# Nanobody substitutions against phosphohistidine phosphatase SixA

The target is the phosphohistidine phosphatase SixA from Pseudomonadota.

Target sequence: MPDTQLVKNVILWRHADAELCAPGQTDMARPLTAKGLKQSRAMAQWLQQYLPKNTVVLVSPALRALQTAEALNGKVIIEDVFQPDTRLTEVLAYLHQHTAENVLIVGHQPWLGELVAALLCLGDTPAVSVKKGAVWWLRLRQQGGSTYQLFSVQTPQLLD

Starting nanobody, numbered sequentially along the chain like the target: DVQLVESGGGLVNPGGSLRLSCAASGREVGFLPLGWFRQAPGKEREFVVAIRVSGTTIDAVSLEGRFTISRDNAKNTVYLQINSLRPEDTAVYYCASTVFFGPNPTPGPSDFEYWGQGTLVTVSS

Predicted structure:
């Protein structure tokens, strides 16, 4: 029987602006730009005003995601399932089994946009554009239900 | 798991300098917040300095900037440069790592999950 215990707030944060790969550098080691660091701080300030108590922060192992999340100045959990090349089905399975009431996930396109579309039941995989540094905040409509609504979208550009 | 091994401790004269090393394995130092703590005889561990994943450093204000952290990603090693040594700097120095620093402005030992075994620095009186 499926577990009906769903995460109430799914808060999705795409890593901020990142450097291109340097010669010999792996994609995982790409750091944020100076602009990306500013974007992360602005978004972290906004998130800190509104994040629910007890939000578990889950972060991709990629350096650009780690640097983005570091602006929150809090504890994070690094999960390989949120790596850049992950599949939507793996992310959904992780979320279905997760027991926290509220999660903030720092991750990557395209799977962040796919996750938004899946949780909002938008049908075929439409092109949901999650901009660098942006937050897409999804919330269950009802306790014990399975339908999410879009609660908020915030971008670094609106805060600068 | 992260494993941390300190080295470079020893006996030094007051006013001297010393560089400690912390060799890491299990993860790359560029992907970890790392810090240095010390413990004098009969005292609790106290924060010295740390470096965040962003490269930003956090220093214990009471130590007056005499302690500098750096990292060498090619060697997977973090360093502690200690200048203008004083007898009260005599302590076991520990390298530590965590996922993130807590919300407190000065990290405490409970904010760190992984610890080295320590290296002794003795400043002659």
């Amino acid at each position: 029987m499926p577990d009906t215990q769903l995460v109430k707030n799914v808060i999705l944060w795409r890593h901020a602006d990142a450097e291109l790969c340097a010669p010999g550098q792996t994609d995982m080691a790409r750091p944020l730009t100076a602009k990306g660091l500013k974007q992360s701080r602005a978004m972290a300030q906004w998130l800190q005003q509104y994040l629910p108590k007890n939000t578990v922060v889950l972060v991709s192992p990629a350096l650009r995601a780690l640097q983005t999340a570091e602006a929150l100045n809090g504890k994070v959990i690094i999960e390989d399932v949120f790596q850049p090349d992950t599949r939507l089905t793996e992310v959904l399975a992780y979320l279905h089994q997760h027991t926290a009431e509220n999660v903030l996930i720092v991750g990557h396109q395209p799977w962040l946009g796919e996750l938004v579309a899946a949780l909002l039941c938008l049908g075929d995989t439409p092109a949901v554009s999650v901009k660098k540094g942006a937050v897409w905040w999804l919330r269950l409509r009802q306790q014990g239900g399975s339908t999410y609504q879009l609660f908020s979208v915030q971008t670094p550009q609106l805060l600068d | 798991d992260v494993q941390l091994v300190e080295s470079g401790g020893g006996l030094v004269n007051p006013g001297g300098s010393l560089r400690l090393s912390c060799a890491a394995s299990g993860r790359e130092v560029g992907f970890l917040p790392l810090g240095w703590f010390r413990q004098a005889p009969g005292k609790e561990r106290e924060f010295v300095v740390a470096i965040r994943v962003s490269g930003t450093t956090i220093d214990a204000v009471s130590l007056e900037g005499r302690f500098t952290i750096s990292r060498d990603n090619a060697k997977n090693t973090v360093y502690l440069q200690i200048n203008s040594l004083r007898p009260e700097d005599t302590a076991v120095y520990y390298c530590a790592s965590t996922v993130f620093f807590g919300p407190n402005p000065t990290p405490g030992p409970s904010d760190f999950e992984y610890w080295g075994q320590g290296t002794l620095v003795t400043v002659s009186s």

Every structure and every outcome below is computed, not measured, so experiments could show different effects on binding.

## Trial 1: p.Phe31Leu, p.Arg52His and p.Ser54Leu

The first trial makes three substitutions in the starting design, p.Phe31Leu in CDR1 and p.Arg52His and p.Ser54Leu in CDR2. Predicted binding is reduced, and the starting design remains the template. There, Phe31 lies against the target's Met28, Ala29 and Leu63. Arg52 forms a salt bridge with target Glu70 and hydrogen-bonds to Asn73, while Ser54 hydrogen-bonds to Glu70 through both side chain and backbone. The model cannot place the variant with confidence, so its new contacts are unknown. One likely factor is polarity, since leucine cannot replace serine's side-chain hydrogen bond, but the three effects cannot be separated.

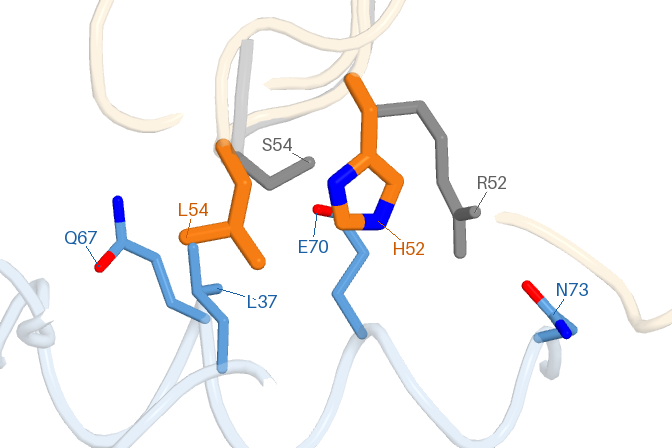
p.Ser54Leu and p.Arg52His, laid onto the earlier design's pose, near target Leu37, Gln67, Glu70 and Asn73; the old side chains are gray, the new ones orange and the target's residues blue. The close-ups each come from a single predicted structure, whose polar contacts are dashed; some don't hold up in repeat predictions, and the text doesn't count them.

## Trial 2: p.Val53Asn

This trial makes a single CDR2 substitution, p.Val53Asn. The variant comes out behind the template in the prediction and is not kept. Val53 rests against target Glu70 and also hydrogen-bonds to it through its backbone. With asparagine, the model settles on no reliable placement. Asparagine is close to valine in size but polar, so the loss of an apolar side chain may be what matters here.

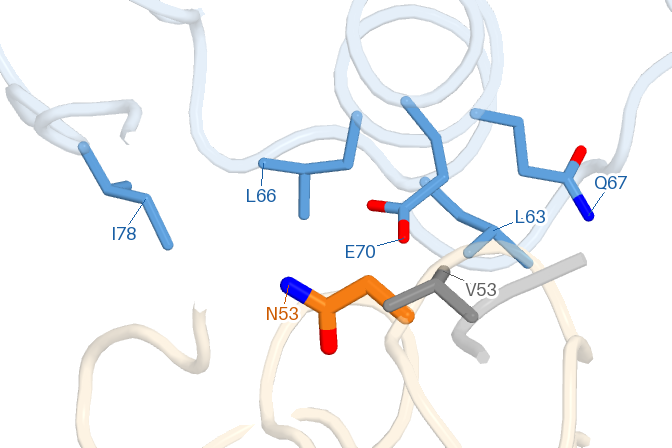
p.Val53Asn, with target Leu63, Leu66, Gln67, Glu70 and Ile78.

## Trial 3: p.Phe100Trp and p.Phe101Leu

Two neighbors in CDR3 change together, p.Phe100Trp and p.Phe101Leu. Predicted binding is improved, and both substitutions enter the template. Phe100 sat against target Lys75 and Val76. Trp100 keeps Val76, reaches Leu66, Ala69 and Glu70, and adds a side-chain hydrogen bond to the backbone of Gly74. Phe101 only grazed target Asn73 and Gly74, and Leu101 has no lasting contact. Nearby, the binder's Pro103 now rests on Asn73. The larger aromatic side chain of tryptophan, with its polar N–H, probably accounts for the new contacts at position 100, though the trial does not isolate it from the change at 101.

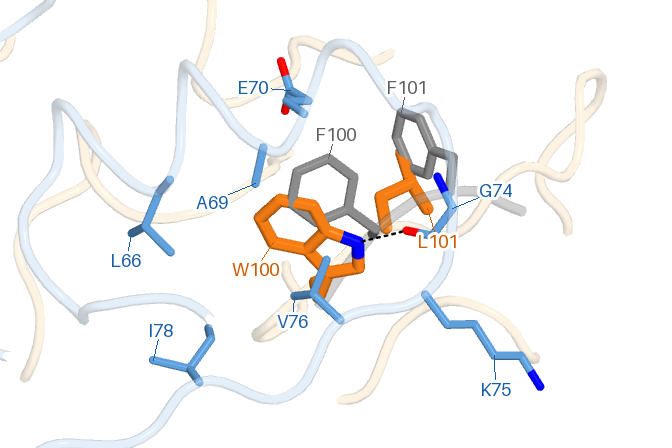
p.Phe100Trp and p.Phe101Leu, with target Leu66, Ala69, Glu70, Gly74, Lys75, Val76 and Ile78.

## Trial 4: p.Gly30Asp

The substitution is p.Gly30Asp, in CDR1. By the model, this variant is much less likely to bind, and Gly30 stays. Glycine at this position makes only a light touch on target Leu63. The aspartate variant has no placement the model trusts. A negative charge beside an apolar leucine is a plausible cause, because the charge would gain nothing from that neighbor.

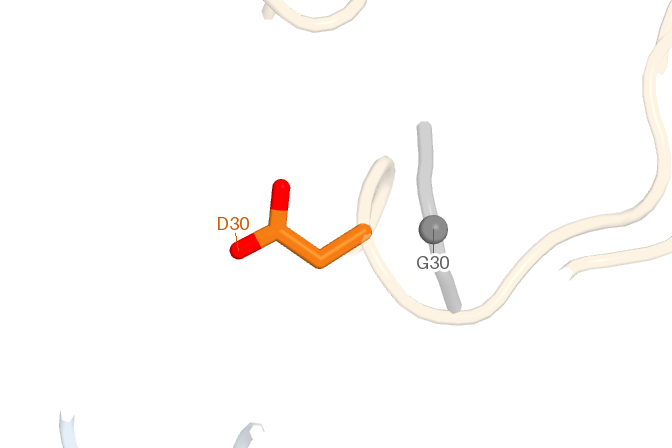
p.Gly30Asp, laid onto the earlier design's pose, with no target residue close enough to be drawn.

## Trial 5: p.Pro103Gly

One CDR3 residue changes, p.Pro103Gly. The variant comes out ahead in the prediction and becomes the template, now carrying Trp100, Leu101 and Gly103. Pro103 had rested on target Asn73. Gly103 gives up that contact and instead forms backbone-to-backbone hydrogen bonds with target Glu70 and Leu72. Val53 loses its contacts with Leu66 and Gln67, yet the overall prediction still favors the change. Replacing proline's ring with no side chain at all may free the loop's backbone to bond with the target.

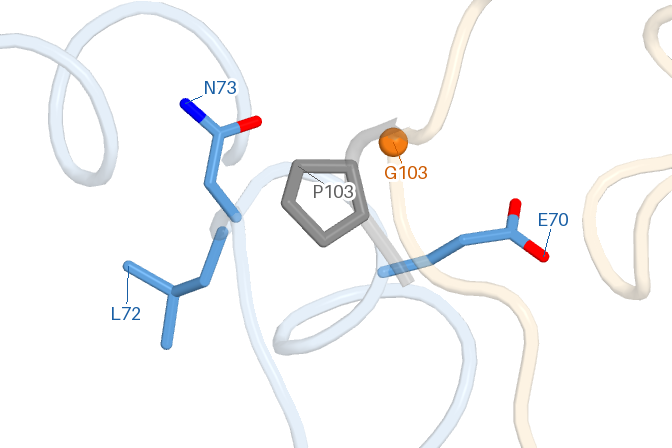
p.Pro103Gly, with the old binder laid onto the new pose, near target Glu70, Leu72 and Asn73.

## Trial 6: p.Arg52Gly, p.Ser54Thr and p.Val99Glu

This trial combines p.Arg52Gly and p.Ser54Thr in CDR2 with p.Val99Glu in CDR3. Predicted binding is greatly reduced, and none of the three is carried forward. In the template, Arg52 lies along target Glu70, Ser54 hydrogen-bonds to the same residue, and Val99 lightly touches Ile78. The variant has no dependable pose. Glycine removes the whole arginine side chain, with its positive charge close to an acidic residue, and that may contribute. The trial cannot say how much each substitution costs.

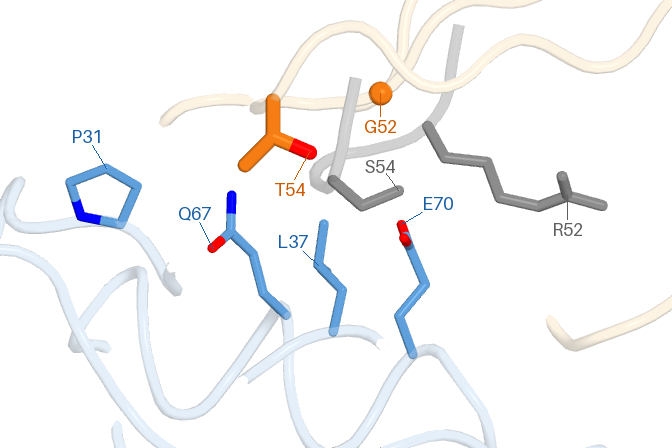
p.Ser54Thr and p.Arg52Gly, laid onto the earlier design's pose, near target Pro31, Leu37, Gln67 and Glu70.

## Trial 7: p.Trp100Phe

Position 100 is changed alone, p.Trp100Phe, with Leu101 and Gly103 left in place. The variant falls far behind in the prediction, so Trp100 remains. Phe100 still lies against target Ala69, Glu70 and Val76, but it loses Leu66, Lys75 and the hydrogen bond to the backbone of Gly74. Val53 regains contact with Gln67, which does not make up the difference. In this template, the smaller ring and the missing polar group probably explain at least part of the drop.

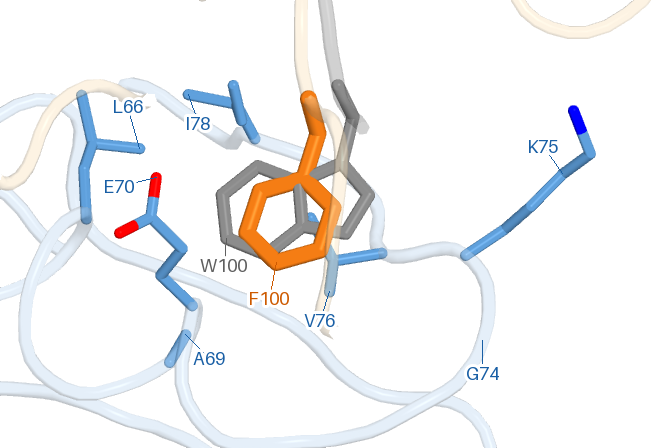
p.Trp100Phe, with target Leu66, Ala69, Glu70, Gly74, Lys75, Val76 and Ile78.

## Trial 8: p.Pro33Val, p.Ser54Thr and p.Trp100Phe

The same p.Trp100Phe now comes with p.Pro33Val in CDR1 and p.Ser54Thr in CDR2. Predicted binding is again far lower than the template's, and all three are dropped. Val33 only brushes target Glu70, where Pro33 had no steady contact. Thr54 keeps both hydrogen bonds to Glu70 and also touches Leu37 and Gln67. Val53 and Val99 pick up apolar contacts as well. Against this, Phe100 loses the same contacts as in Trial 7, and Gly103 loses its backbone bond with Glu70. Since p.Trp100Phe alone was already costly in this template, it may dominate, leaving the other two unjudged.

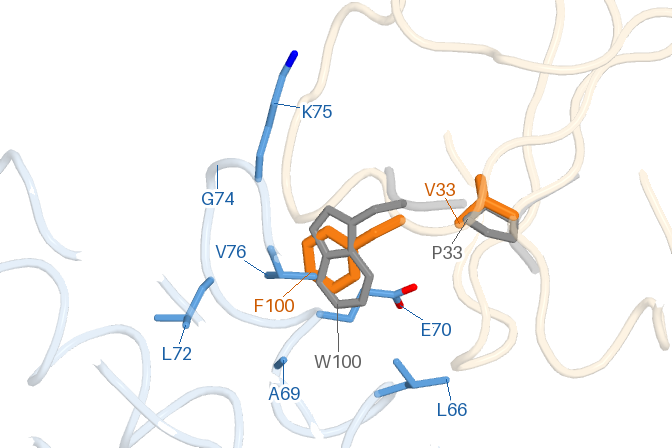
p.Trp100Phe and p.Pro33Val, with target Leu66, Ala69, Glu70, Leu72, Gly74, Lys75 and Val76.

## Trial 9: p.Val99Glu and p.Trp100Phe

Two adjacent CDR3 residues change, p.Val99Glu and p.Trp100Phe. By the model, the pair is much less likely to bind, and the template is unchanged. Val99 had only a light contact with target Ile78, whereas Trp100 held the broad set of contacts already described. No pose of the variant is reliable. The loss of tryptophan may be enough to explain the result, so the trial says little about glutamate at 99.

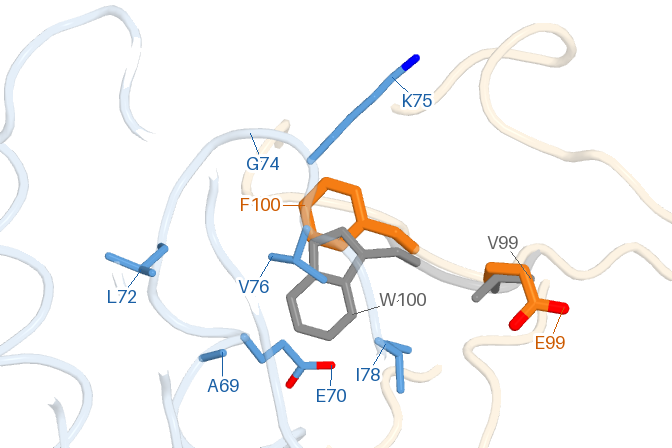
p.Trp100Phe and p.Val99Glu, laid onto the earlier design's pose, near target Ala69, Glu70, Leu72, Gly74, Lys75, Val76 and Ile78.

## Trial 10: p.Arg52Asn, p.Ser54His and p.Gly102Tyr

This trial joins p.Arg52Asn and p.Ser54His in CDR2 to p.Gly102Tyr in CDR3. The prediction drops steeply, and the template keeps Arg52, Ser54 and Gly102. Arg52 and Ser54 both meet target Glu70, and Gly102 passes close to Glu70 and Leu72. The model offers no trustworthy placement for the variant. Histidine and tyrosine are much larger than the residues they replace, so crowding is a reasonable suspicion, but the blame cannot be divided.

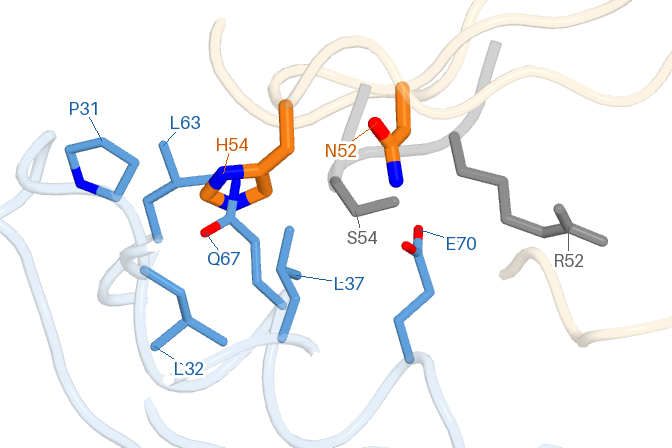
p.Ser54His and p.Arg52Asn, laid onto the earlier design's pose, near target Pro31, Leu32, Leu37, Leu63, Gln67 and Glu70.

## Trial 11: p.Gly30Ile and p.Val99Glu

Here p.Gly30Ile in CDR1 is paired with p.Val99Glu in CDR3. Predicted binding is improved, and both substitutions join the template. Ile30 settles against target Leu63, which Gly30 merely touched. Glu99 keeps the same light contact with Ile78 that Val99 had. Val53 also regains Leu66 and Gln67. An apolar side chain facing an apolar leucine is the simplest explanation, but the pair was tested together, so glutamate's share is unknown.

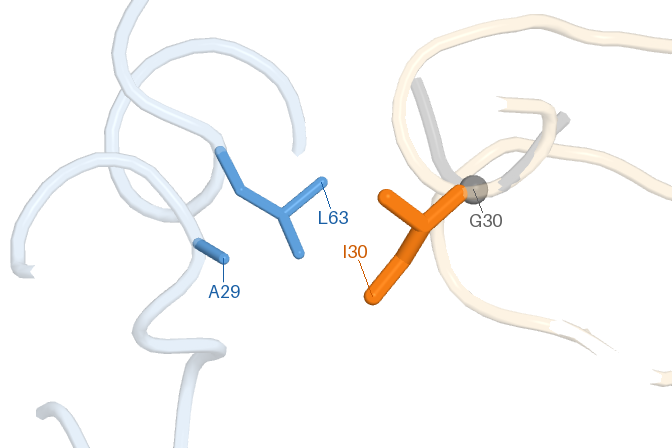
p.Gly30Ile, with target Ala29 and Leu63.

## Trial 12: p.Val29Ile, p.Trp100Phe and p.Asn104Gly

Three substitutions arrive together: p.Val29Ile in CDR1, and p.Trp100Phe and p.Asn104Gly in CDR3. The variant comes out ahead, and the template now carries Ile29, Ile30, Glu99, Phe100, Leu101, Gly103 and Gly104. Phe100 again gives up target Leu66, Lys75 and the bond to Gly74. Elsewhere, Gly104 forms a backbone hydrogen bond to Asn73, Gly103 gains one with Leu72, and Val53 reaches Leu63. Position 29 has no steady contact before or after. The added backbone bonds may offset what tryptophan gave, but no single substitution can be credited.

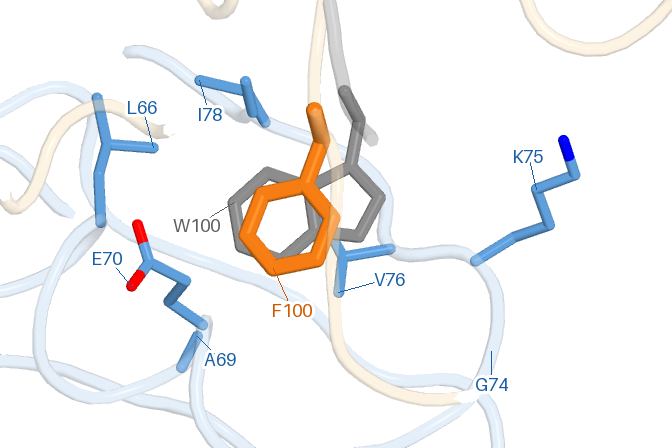
p.Trp100Phe, with target Leu66, Ala69, Glu70, Gly74, Lys75, Val76 and Ile78.

## Trial 13: p.Ser54Arg

A single CDR2 substitution is tried, p.Ser54Arg. Predicted binding is much reduced, and Ser54 stays. The small serine hydrogen-bonds to target Glu70 through its side chain and its backbone. No confident placement emerges for arginine, even though its positive charge might seem suited to Glu70. Its much greater size is the likelier problem.

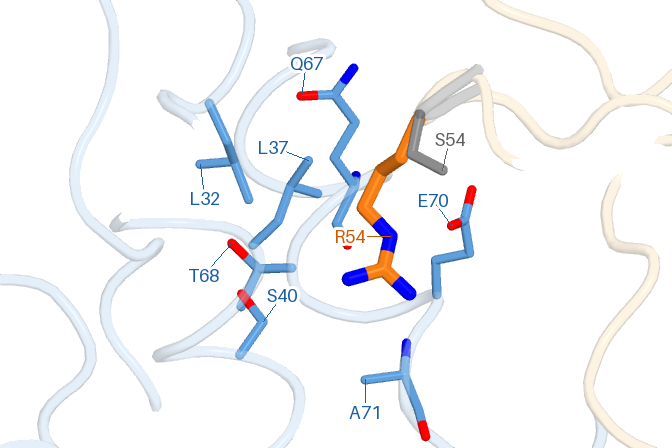
p.Ser54Arg, laid onto the earlier design's pose, near target Leu37, Ser40, Gln67, Glu70 and Ala71.

## Trial 14: p.Ile29Val and p.Pro33Met

Two CDR1 residues change, p.Ile29Val and p.Pro33Met. The variant is much less likely to bind, by the model, and the template keeps Ile29 and Pro33. Neither position has a steady contact with the target, before or after. The differences appear elsewhere: Gly103 loses its backbone bonds with target Glu70 and Leu72, and Val53 loses Leu63, while Arg52 gains hydrogen bonds to the backbone of Glu70 and to Asn73. The contacts do not show how the CDR1 changes lead to this.

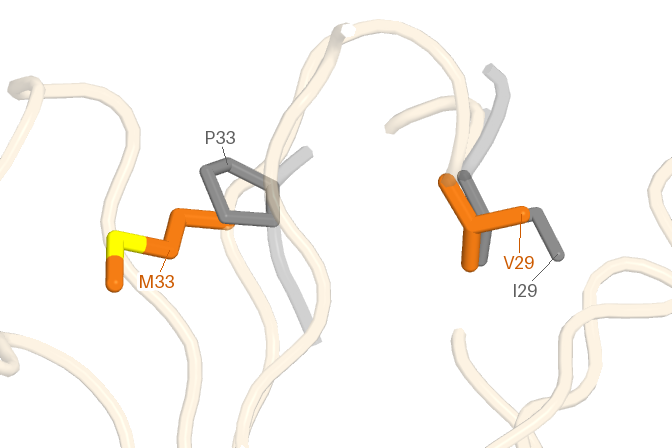
p.Ile29Val and p.Pro33Met, with no target residue close enough to be drawn.

## Trial 15: p.Ser54Arg, p.Glu99Asp and p.Leu101Arg

The substitution p.Ser54Arg returns with p.Glu99Asp and p.Leu101Arg in CDR3. Predicted binding is again far lower, and the template does not change. This time the binder shifts on the target, and Arg54 makes many contacts, including hydrogen bonds to Ser40 and to the backbone of Leu37 and Gln67. It also sits near target Arg41, a like charge that may count against it. Asp99 loses the touch on Ile78, and Arg101 gains a backbone bond with Val76. Val53 gives up Leu63 and Gln67, and Phe100 gives up Ala69.

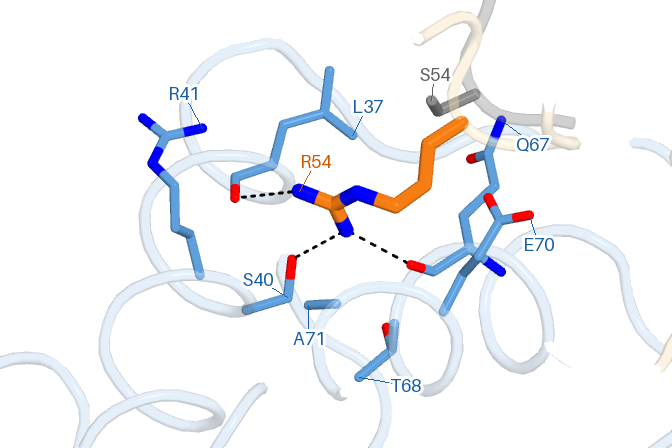
p.Ser54Arg, with target Leu37, Ser40, Arg41, Gln67, Thr68, Glu70 and Ala71.

## Trial 16: p.Arg52Gln and p.Gly104Ser

This trial pairs p.Arg52Gln in CDR2 with p.Gly104Ser in CDR3. The prediction places it behind the template, so Arg52 and Gly104 remain. Gln52 still lies against target Glu70, but without arginine's positive charge. Ser104 only brushes Asn73, where Gly104 had a backbone hydrogen bond, and Val53 loses its backbone bond to Glu70. The missing backbone bonds are a plausible cause, though the two substitutions remain entangled.

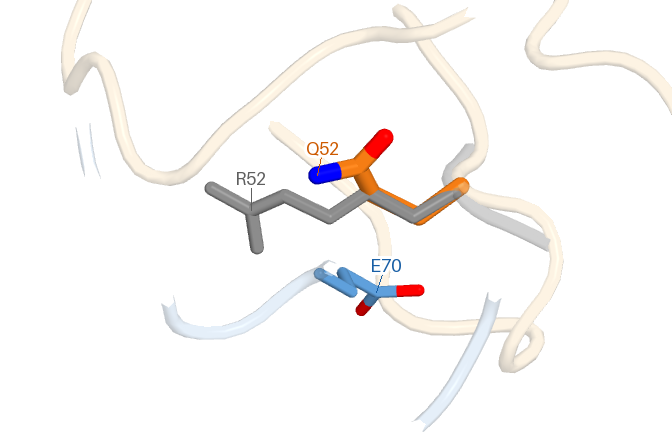
p.Arg52Gln, with target Glu70.

## Trial 17: p.Phe31Lys

One CDR1 residue changes, p.Phe31Lys. Predicted binding falls sharply, and Phe31 is retained. Phenylalanine sits against target Met28, Ala29 and Leu63, an apolar group. The lysine variant has no reliable pose. Exchanging an aromatic ring for a positive charge at this apolar patch probably explains the loss.

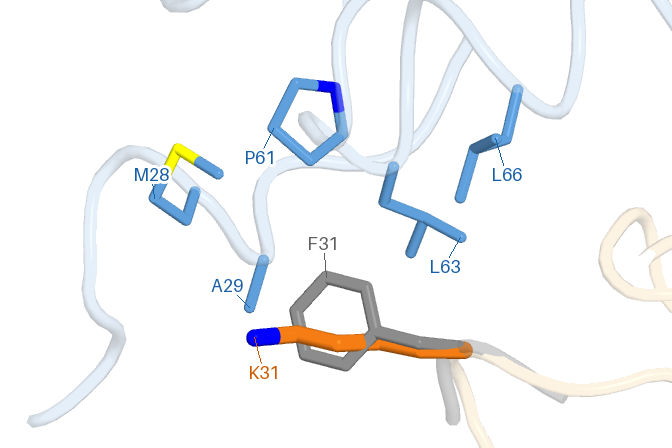
p.Phe31Lys, laid onto the earlier design's pose, near target Met28, Ala29, Pro61, Leu63 and Leu66.

## Trial 18: p.Phe100Val and p.Gly102His

Two CDR3 residues change, p.Phe100Val and p.Gly102His. The variant comes out far behind, and neither substitution is kept. Phe100 lies against target Ala69, Glu70 and Val76, and Gly102 passes near Glu70 and Leu72. The model cannot place the variant reliably. Valine is smaller and lacks the aromatic ring, while histidine adds bulk where there was none; either could be responsible.

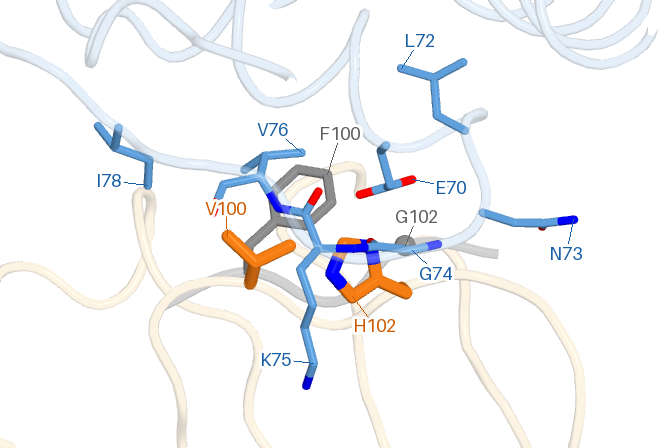
p.Phe100Val and p.Gly102His, laid onto the earlier design's pose, near target Glu70, Leu72, Asn73, Gly74, Lys75, Val76 and Ile78.

## The best design

The template from Trial 12 is the best design overall, and its predicted binding is far better than the starting design's. It differs from the start by p.Val29Ile, p.Gly30Ile, p.Val99Glu, p.Phe101Leu, p.Pro103Gly and p.Asn104Gly; position 100 is phenylalanine once more.

Best design: DVQLVESGGGLVNPGGSLRLSCAASGREIIFLPLGWFRQAPGKEREFVVAIRVSGTTIDAVSLEGRFTISRDNAKNTVYLQINSLRPEDTAVYYCASTEFLGGGPTPGPSDFEYWGQGTLVTVSS

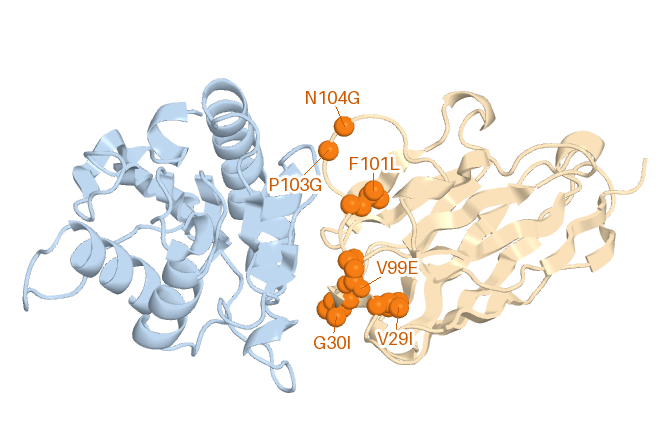
The whole final complex, with the target in pale blue, the binder in pale orange and the side chains that differ from the start as orange spheres.

## What this target wants from a binder

The predictions favor an apolar CDR1 against the target's Met28, Ala29 and Leu63. Phe31 is the anchor: lysine alone is heavily penalized, and leucine appears only in a losing combination. At position 30, aspartate alone does badly, while isoleucine sits in a favored pair.

In CDR2, they favor Val53 over asparagine, and a small serine at 54 that can hydrogen-bond to Glu70. Arginine at 54 fails even alone; leucine and histidine fail only in company, and threonine remains unresolved. Arg52 is best kept beside the acidic Glu70, since every combination replacing it does worse, though none isolates it.

In CDR3, an aromatic residue at 100 looks useful. Whether tryptophan or phenylalanine is better depends on the surrounding sequence, and valine was tested only alongside p.Gly102His. Glycine at 103 has the clearest support, because it was tested alone and brings backbone bonds to Glu70 and Leu72. Glycine at 104 also fits, with less certainty. Gly102 is best left small, as both bulky replacements belong to failed combinations. Glutamate at 99 is tolerated in the best design, but its own effect is unknown.

The choices to avoid are charge against the apolar patch, bulk at position 54, and casual changes at 29 and 33, which can coincide with a large predicted loss despite having no steady contact with the target.